Q: The surface this binder covers is a patchwork of helices, strands and loops on the aprataxin zinc finger protein of Cardiocondyla obscurior.

Target: MEKPECKVKEDDKVIVISNKYPKAKFHYLQIKKHHQDLIMHMHNVACDLAKNHVDHDFIMGYHALPSMFRLHLHVVSTDFDSPYLKNKKHWNFFITPFFLHSSDICYQLHYEGNIKKEIQWKYVDYLRKTELKCHKCLMQPKNMPDLKRHLLAHINK

Starting minibinder: MSLEELAERVVDLIEEIQKEAGGPPKLPKELRKALKSRVLGVLKGIQRKAKNPLEERKKFIRVFVLNQFRVFEKARKIALRKLKKFLEEQ

The two are predicted to dock like this:
Amino acid sequence: MEKPECKVKEDDKVIVISNKYPKAKFHYLQIKKHHQDLIMHMHNVACDLAKNHVDHDFIMGYHALPSMFRLHLHVVSTDFDSPYLKNKKHWNFFITPFFLHSSDICYQLHYEGNIKKEIQWKYVDYLRKTELKCHKCLMQPKNMPDLKRHLLAHINK
Amino acid sequence: MSLEELAERVVDLIEEIQKEAGGPPKLPKELRKALKSRVLGVLKGIQRKAKNPLEERKKFIRVFVLNQFRVFEKARKIALRKLKKFLEEQ
């Protein structure tokens, strides 16, 4: 039995692993080691990871949760073709404003010198409850299984 | 036009794109406040630090608005069109 998380890349500042429960065909996590000023570097590494998969589009970003001790940069292909993408909450973590895009965070760091990642509980609840909608064609599926079946049509085209 | 007003117009643009793309016609008040705060903070930083604040804020606004619709192909096309017009007015 293999553990599904594998080291993909490493340098003196970060470790990149394949996500144990990927939510798309490609889903990487970057984990900082101990250095300050890692956000710009993690962004560049994410761009390099995406370049290895020229036929796919990626999003790169953080989840807007106030309680995390450690930043994880998600690098996720936009096919969302994964058996581990199971519920509406998972979907909405990536396709709503709950997902803080890395390039926006880089602008904050460069121009403000700090990063505001927190989101108010009220719109966490709103974002979590966002109705399912196909990101490619706006089809409104009945539920997650219906959405996932529909997404296969976009992958096979 | 003040940076605060510009930030408000950026959030209005996001709302317009969402509406045209078939999404909700309005953003919740708390989300509008959060988006405006993030935009305004960066705009103020650009004004203080950028060598060419006008050009740099246009770049930031384009990135920020497109990111709100990054995965939504139809909305992204609408965003590109509306951004072109919006940024020419700035």
């Amino acid at each position: 039995m293999e553990k599904p998380e594998c080291k993909v890349k490493e340098d003196d500042k970060v470790i990149v692993i394949s996500n144990k429960y990927p939510k798309a065909k490609f889903h990487y996590l970057q984990i900082k080691k101990h250095h300050q000023d890692l956000i710009m570097h993690m962004h560049n590494v994410a761009c390099d990871l995406a370049k290895n998969h020229v036929d796919h589009d990626f999003i790169m970003g953080y989840h807007a949760l106030p309680s995390m001790f450690r930043l994880h940069l998600h690098v996720v292909s936009t096919d969302f073709d994964s058996p581990y993408l199971k519920n509406k909450k998972h979907w909405n973590f990536f396709i709503t404003p709950f997902f803080l895009h890395s390039s926006d965070i880089c602008y904050q760091l460069h121009y403000e010198g700090n990063i505001k990642k927190e989101i108010q509980w009220k719109y966490v609840d709103y974002l979590r409850k966002t109705e399912l909608k196909c990101h490619k064609c706006l089809m409104q599926p009945k539920n997650m299984p219906d959405l996932k079946r529909h997404l296969l049509a976009h992958i096979n085209k | 036009m003040s940076l605060e007003e510009l930030a408000e117009r950026v959030v209005d643009l996001i709302e317009e794109i969402q509406k045209e793309a078939g999404g909700p016609p309005k953003l919740p008040k708390e989300l509008r406040k959060a988006l405006k705060s993030r935009v305004l903070g960066v705009l103020k930083g650009i004004q203080r630090k950028a060598k060419n604040p006008l050009e740099e804020r246009k770049k930031f606004i384009r990135v920020f608005v497109l990111n709100q619709f990054r995965v939504f192909e139809k909305a992204r096309k609408i965003a590109l069109r509306k951004l072109k017009k919006f940024l020419e007015e700035q």

How do they meet?

A: The binder's second and third helices lie against target Tyr107 and Tyr111, with flanking contacts around target Tyr123 and His135. Every structure and outcome here is computed, with no laboratory measurement. Substitutions are always in the binder, and the partners they touch belong to the target. Each mutant faces the incumbent, the best design so far.

Q: Is Arg48 to Tyr with Asn67 to Tyr better, worse or the same for binding?

A: Far worse, by prediction. Tyr67 keeps a backbone hydrogen bond to target His101 but loses asparagine's bonds to Ser103 and Asp104, which probably favor a small polar partner. Position 48 hardly engages either way.

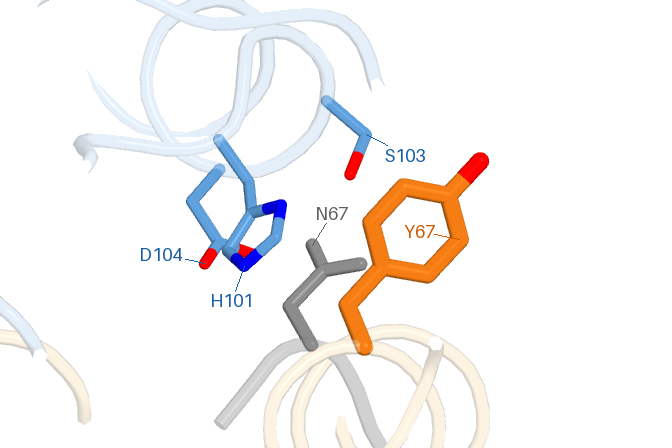
Asn67 to Tyr beside target His101, Ser103 and Asp104, with old side chains gray, new ones orange and target residues blue. Here and below, any dashes link polar atoms that lie close in one sampled model; the text counts only contacts that most of the models share.

Q: Do Lys59 to Gln and Phe60 to Asn strengthen binding?

A: No, predicted binding gets much weaker, and no reliable pose emerges. Lys59 only grazes target Tyr107, whereas Phe60 rests against it, so losing that ring is the likelier cause.

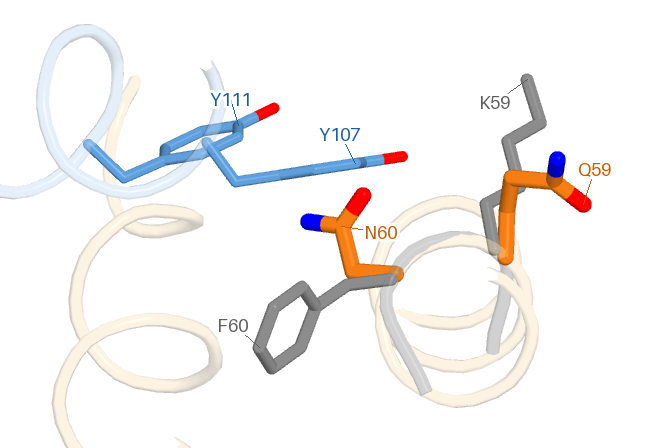
Lys59 to Gln and Phe60 to Asn, overlaid on the earlier pose, near target Tyr107 and Tyr111.

Q: Do Val42 to Tyr and Lys74 to Glu give better affinity?

A: No, far poorer expected affinity, with the binder's placement uncertain. Tyrosine may crowd valine's spot against target Tyr107 and Gln108, though Lys74's contact with Leu138 is also at stake.

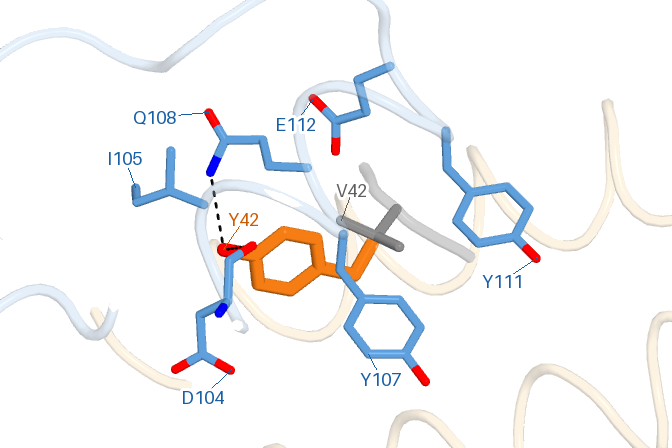
Val42 to Tyr near target Tyr107, Gln108 and Tyr111.

Q: How does Glu30 to Asp with Val71 to Glu compare?

A: Much worse in the model. Asp30 still meets target Tyr123, and Glu71 keeps valine's neighbors, Ile59, Ile95 and His135. A charge beside those isoleucines is plausibly costly.

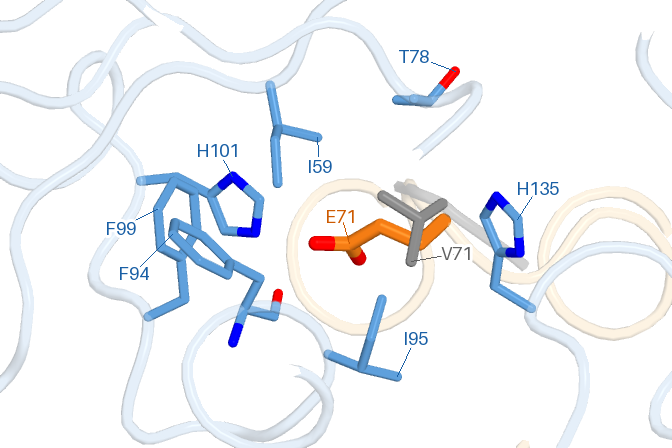
Val71 to Glu among target Ile59, Ile95 and His135.

Q: Is binding stronger with Val42 to Ala and Glu73 to Gln?

A: No, it is predicted to be far weaker. Ala42 gains a backbone hydrogen bond to target Glu112 but seems too short to reach Tyr107 and Gln108. Gln73 preserves the backbone pairing with His135.

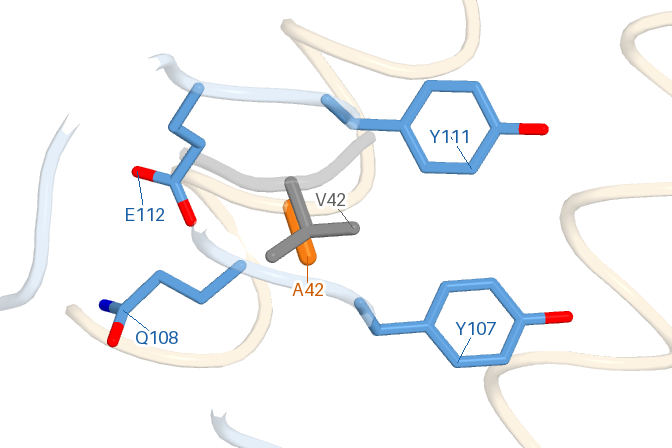
Val42 to Ala near target Tyr107, Gln108 and Glu112.

Q: Does affinity improve with Asn67 to Ile and Phe72 to Asn?

A: No, computed affinity falls sharply. Isoleucine's side chain cannot hydrogen-bond to target Ser103 or Asp104. Asn72 gives up packing against Ile95 and His135, and takes over Glu73's backbone bond to that histidine.

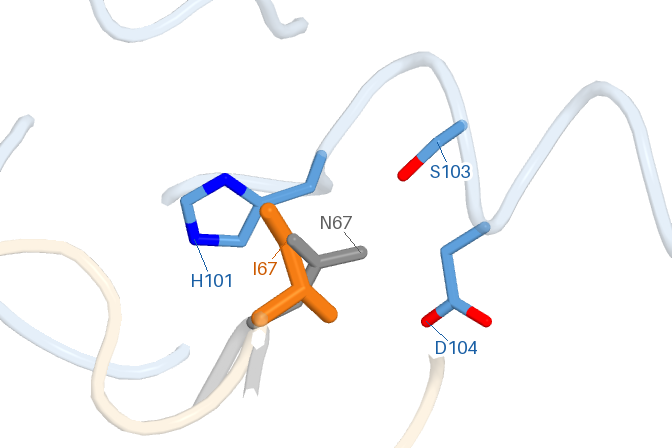
Asn67 to Ile beside target His101, Ser103 and Asp104.

Q: Is Lys59 to Met with Arg70 to Phe better or worse?

A: Far worse, with no dependable pose predicted. Arg70, in a loop, lies against target Ile59 and His101 and hydrogen-bonds to Phe58's backbone. Phenylalanine cannot supply that bond, which may matter more than the peripheral Lys59.

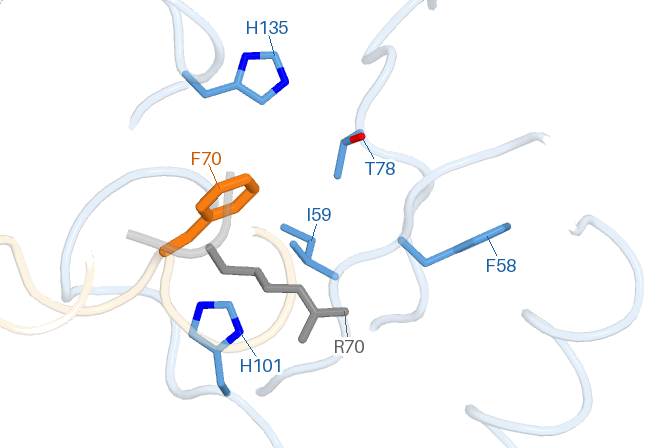
Arg70 to Phe near target Phe58, Ile59 and His101.

Q: Do Glu30 to Met and Gly45 to Trp tighten binding?

A: No, modelled binding is much weaker and the pose unresolved. Glu30 leans on target Tyr123, while Gly45 skims Tyr111, where tryptophan may lack room.

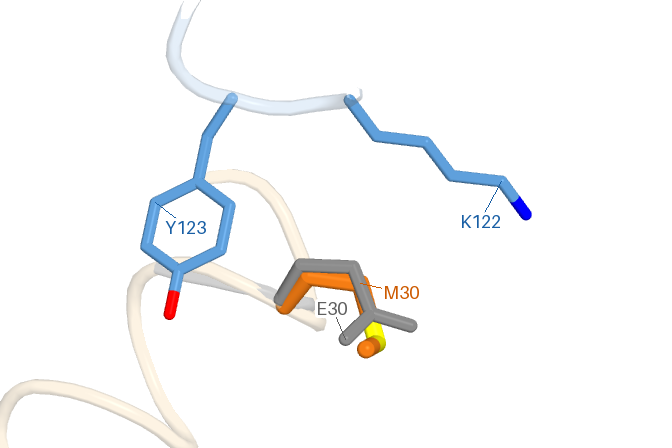
Glu30 to Met, overlaid on the earlier pose, beside target Lys122 and Tyr123.

Q: Do Gly45 to Ser and Val63 to Lys raise affinity?

A: No, expected affinity is far poorer. Ser45 adds contact with target Tyr111 and Glu112, but Lys63 abandons valine's packing on Tyr107 and only brushes Ser103 and Asp104. That ring probably prefers a nonpolar neighbor.

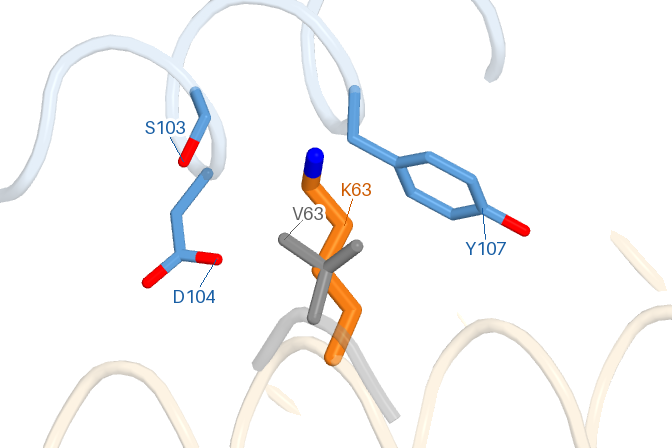
Val63 to Lys near target Ser103, Asp104 and Tyr107.

Q: Where does Asn67 to Leu with Phe72 to Asn stand?

A: Far behind, by prediction. Leu67 touches target His101, Ser103 and Asp104 without asparagine's hydrogen bonds, suggesting that filling the space is insufficient. Asn72 loses Ile95 and scarcely reaches His135.

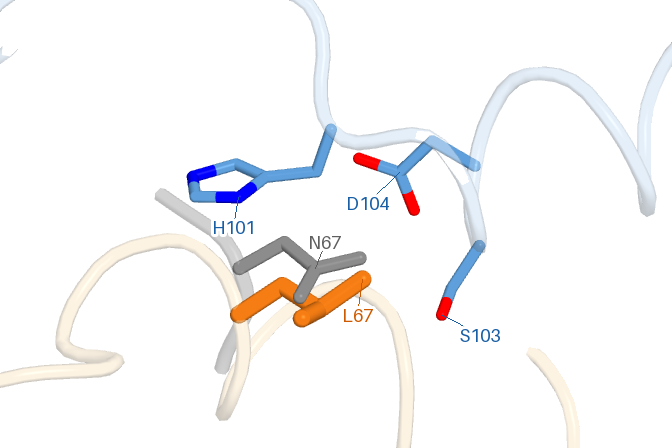
Asn67 to Leu beside target His101, Ser103 and Asp104.

Q: Do Gly23 to Trp and Leu31 to Trp strengthen binding?

A: Yes, they strengthen predicted binding, and this mutant becomes the incumbent. In a loop where glycine hardly reaches target Lys133, Trp23 spreads across Thr130, Glu131, Lys133 and Leu138. Trp31 retains leucine's partners, Pro97 and Tyr123. The added surface may explain the gain, but neither substitution appears alone.

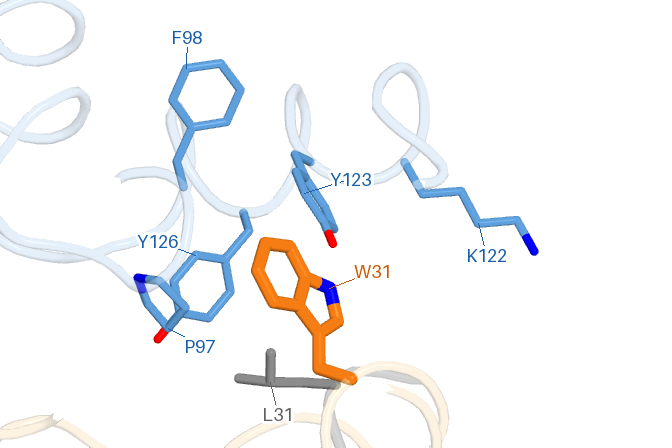
Leu31 to Trp near target Pro97 and Tyr123.

Q: Do Gly45 to Arg and Glu73 to Leu give better affinity than this incumbent?

A: No, much poorer computed affinity. Arg45 gains a hydrogen bond to target Tyr111's backbone. Leu73 keeps the backbone pairing with His135 but forfeits glutamate's salt bridge to Lys136, a possible cause.

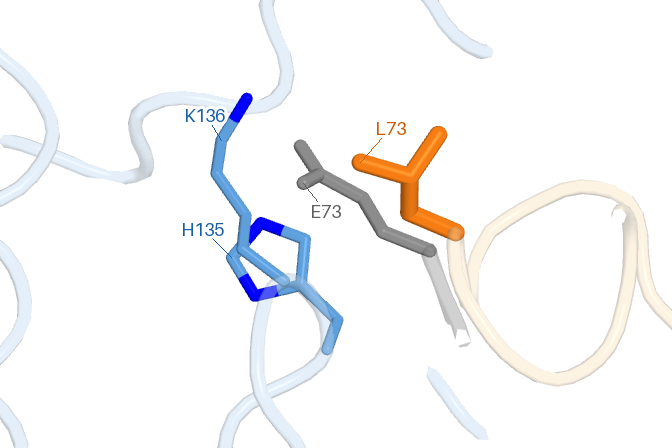
Glu73 to Leu beside target His135 and Lys136.

Q: Is Arg38 to Trp with Phe72 to Thr better, worse or the same?

A: Far worse in the model. Trp38 settles against target Asp104, Ile105 and Gln108, where arginine makes little contact. Thr72 hydrogen-bonds to His135 but leaves Ile95, so polar bonds may not replace the ring's packing.

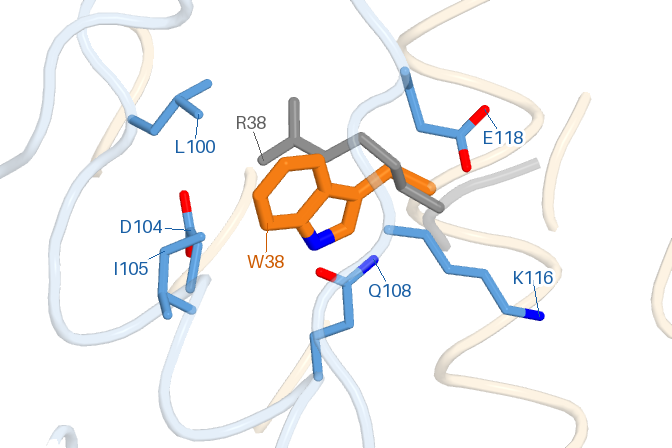
Arg38 to Trp near target Asp104, Ile105 and Gln108.

Q: Is binding stronger with Val42 to Ile and Phe60 to Gln?

A: No, predicted binding weakens greatly. Ile42 keeps target Tyr111 but loses Tyr107 and Gln108. Gln60 still touches Tyr107 and adds Tyr111, though an amide is probably a poor stand-in for a ring.

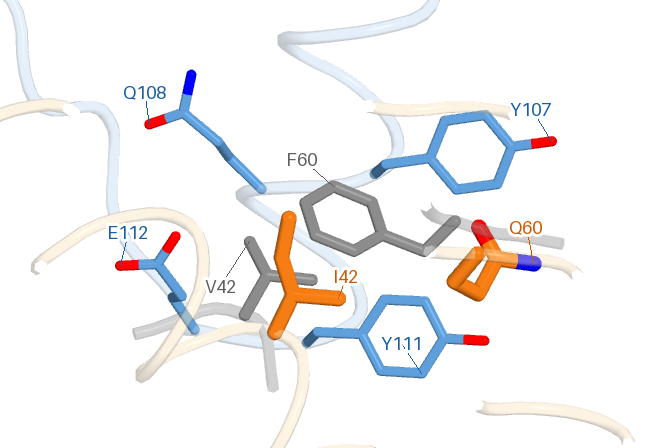
Val42 to Ile and Phe60 to Gln near target Tyr107, Gln108 and Tyr111.

Q: Does affinity improve with Trp31 to Phe and Glu56 to Pro?

A: Yes, expected affinity is better, and both carry forward into a new incumbent. Phe31 keeps target Pro97 and Tyr123 and adds Ile119, Gln120 and Leu127, perhaps because the smaller ring seats deeper. Pro56 surrenders glutamate's hydrogen bond and packing with Tyr111, so its contacts suggest no benefit, but the two effects cannot be separated.

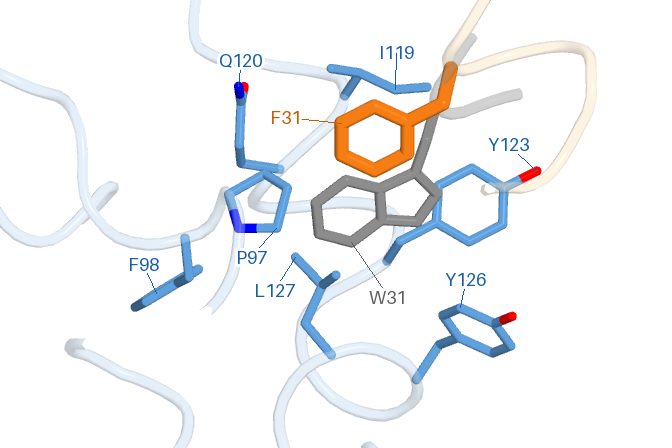
Trp31 to Phe among target Pro97, Ile119, Gln120, Tyr123 and Leu127.

Q: How does Val42 to Leu with Asn67 to Gly compare?

A: Worse, by prediction. Leu42 holds target Tyr107 and Gln108 while trading Tyr111 for Glu112. Gly67 has no lasting contact, and asparagine's missing hydrogen bonds are a likely cost.

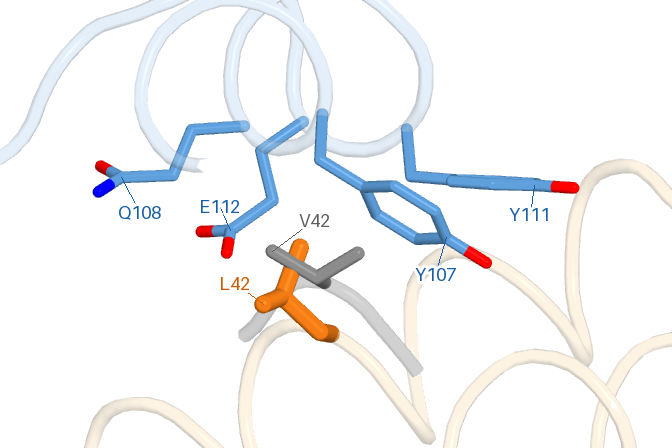
Val42 to Leu near target Tyr107, Gln108, Tyr111 and Glu112.

Q: Do Phe31 to Val and Phe60 to Leu strengthen binding?

A: No, modelled binding gets weaker. Val31 keeps target Pro97 and Tyr123 but loses Ile119, Gln120 and Leu127, apparently underfilling the site. Leu60 still meets Tyr107, with less flat surface to offer.

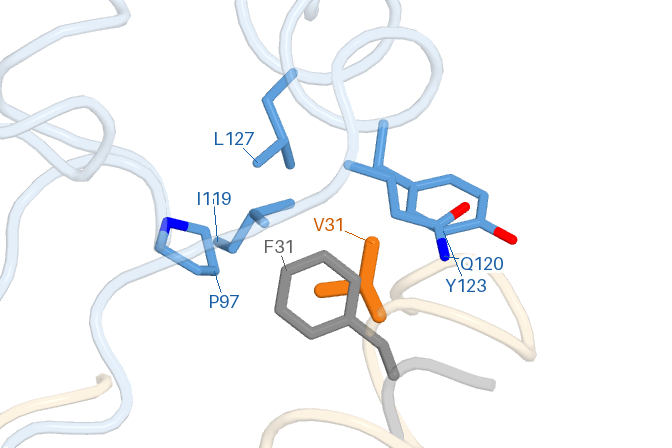
Phe31 to Val among target Pro97, Ile119, Tyr123 and Leu127.

Q: Which design is best overall?

A: The one carrying Gly23 to Trp, Leu31 to Phe and Glu56 to Pro. Its predicted binding is far better than the start's, with a confidently modelled interface.

Final sequence: MSLEELAERVVDLIEEIQKEAGWPPKLPKEFRKALKSRVLGVLKGIQRKAKNPLEPRKKFIRVFVLNQFRVFEKARKIALRKLKKFLEEQ

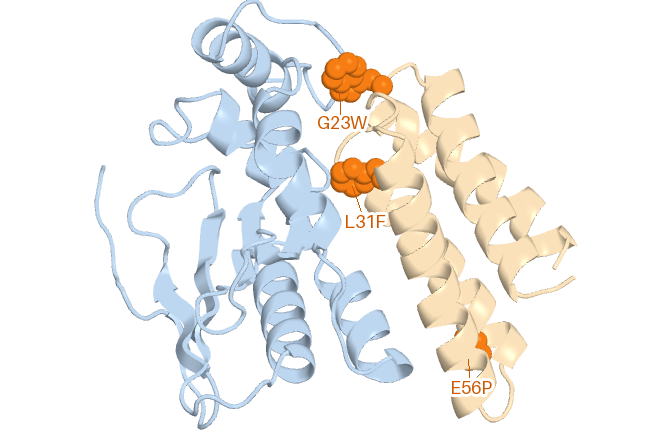
The final complex, target pale blue and binder pale orange, with side chains that differ from the start as orange spheres.

Q: What does this target want from a binder?

A: Paired substitutions leave single positions uncertain, but the predictions favor aromatics at the flanks: binder Trp23 over the target loop around Lys133, Phe31 between target Pro97 and Tyr123, and Phe72 against target Ile95 and His135. In the middle, they favor nonpolar Val42, Phe60 and Val63 around target Tyr107, and Asn67's small amide for target Ser103 and Asp104. They also favor keeping binder Arg70, nonpolar Val71, and Glu73's negative charge opposite target Lys136.

They disfavor resizing Val42, adding a side chain at Gly45, shrinking position 31 to valine, removing Asn67's amide, and putting polar or charged side chains at binder positions 60, 63, 71 or 72.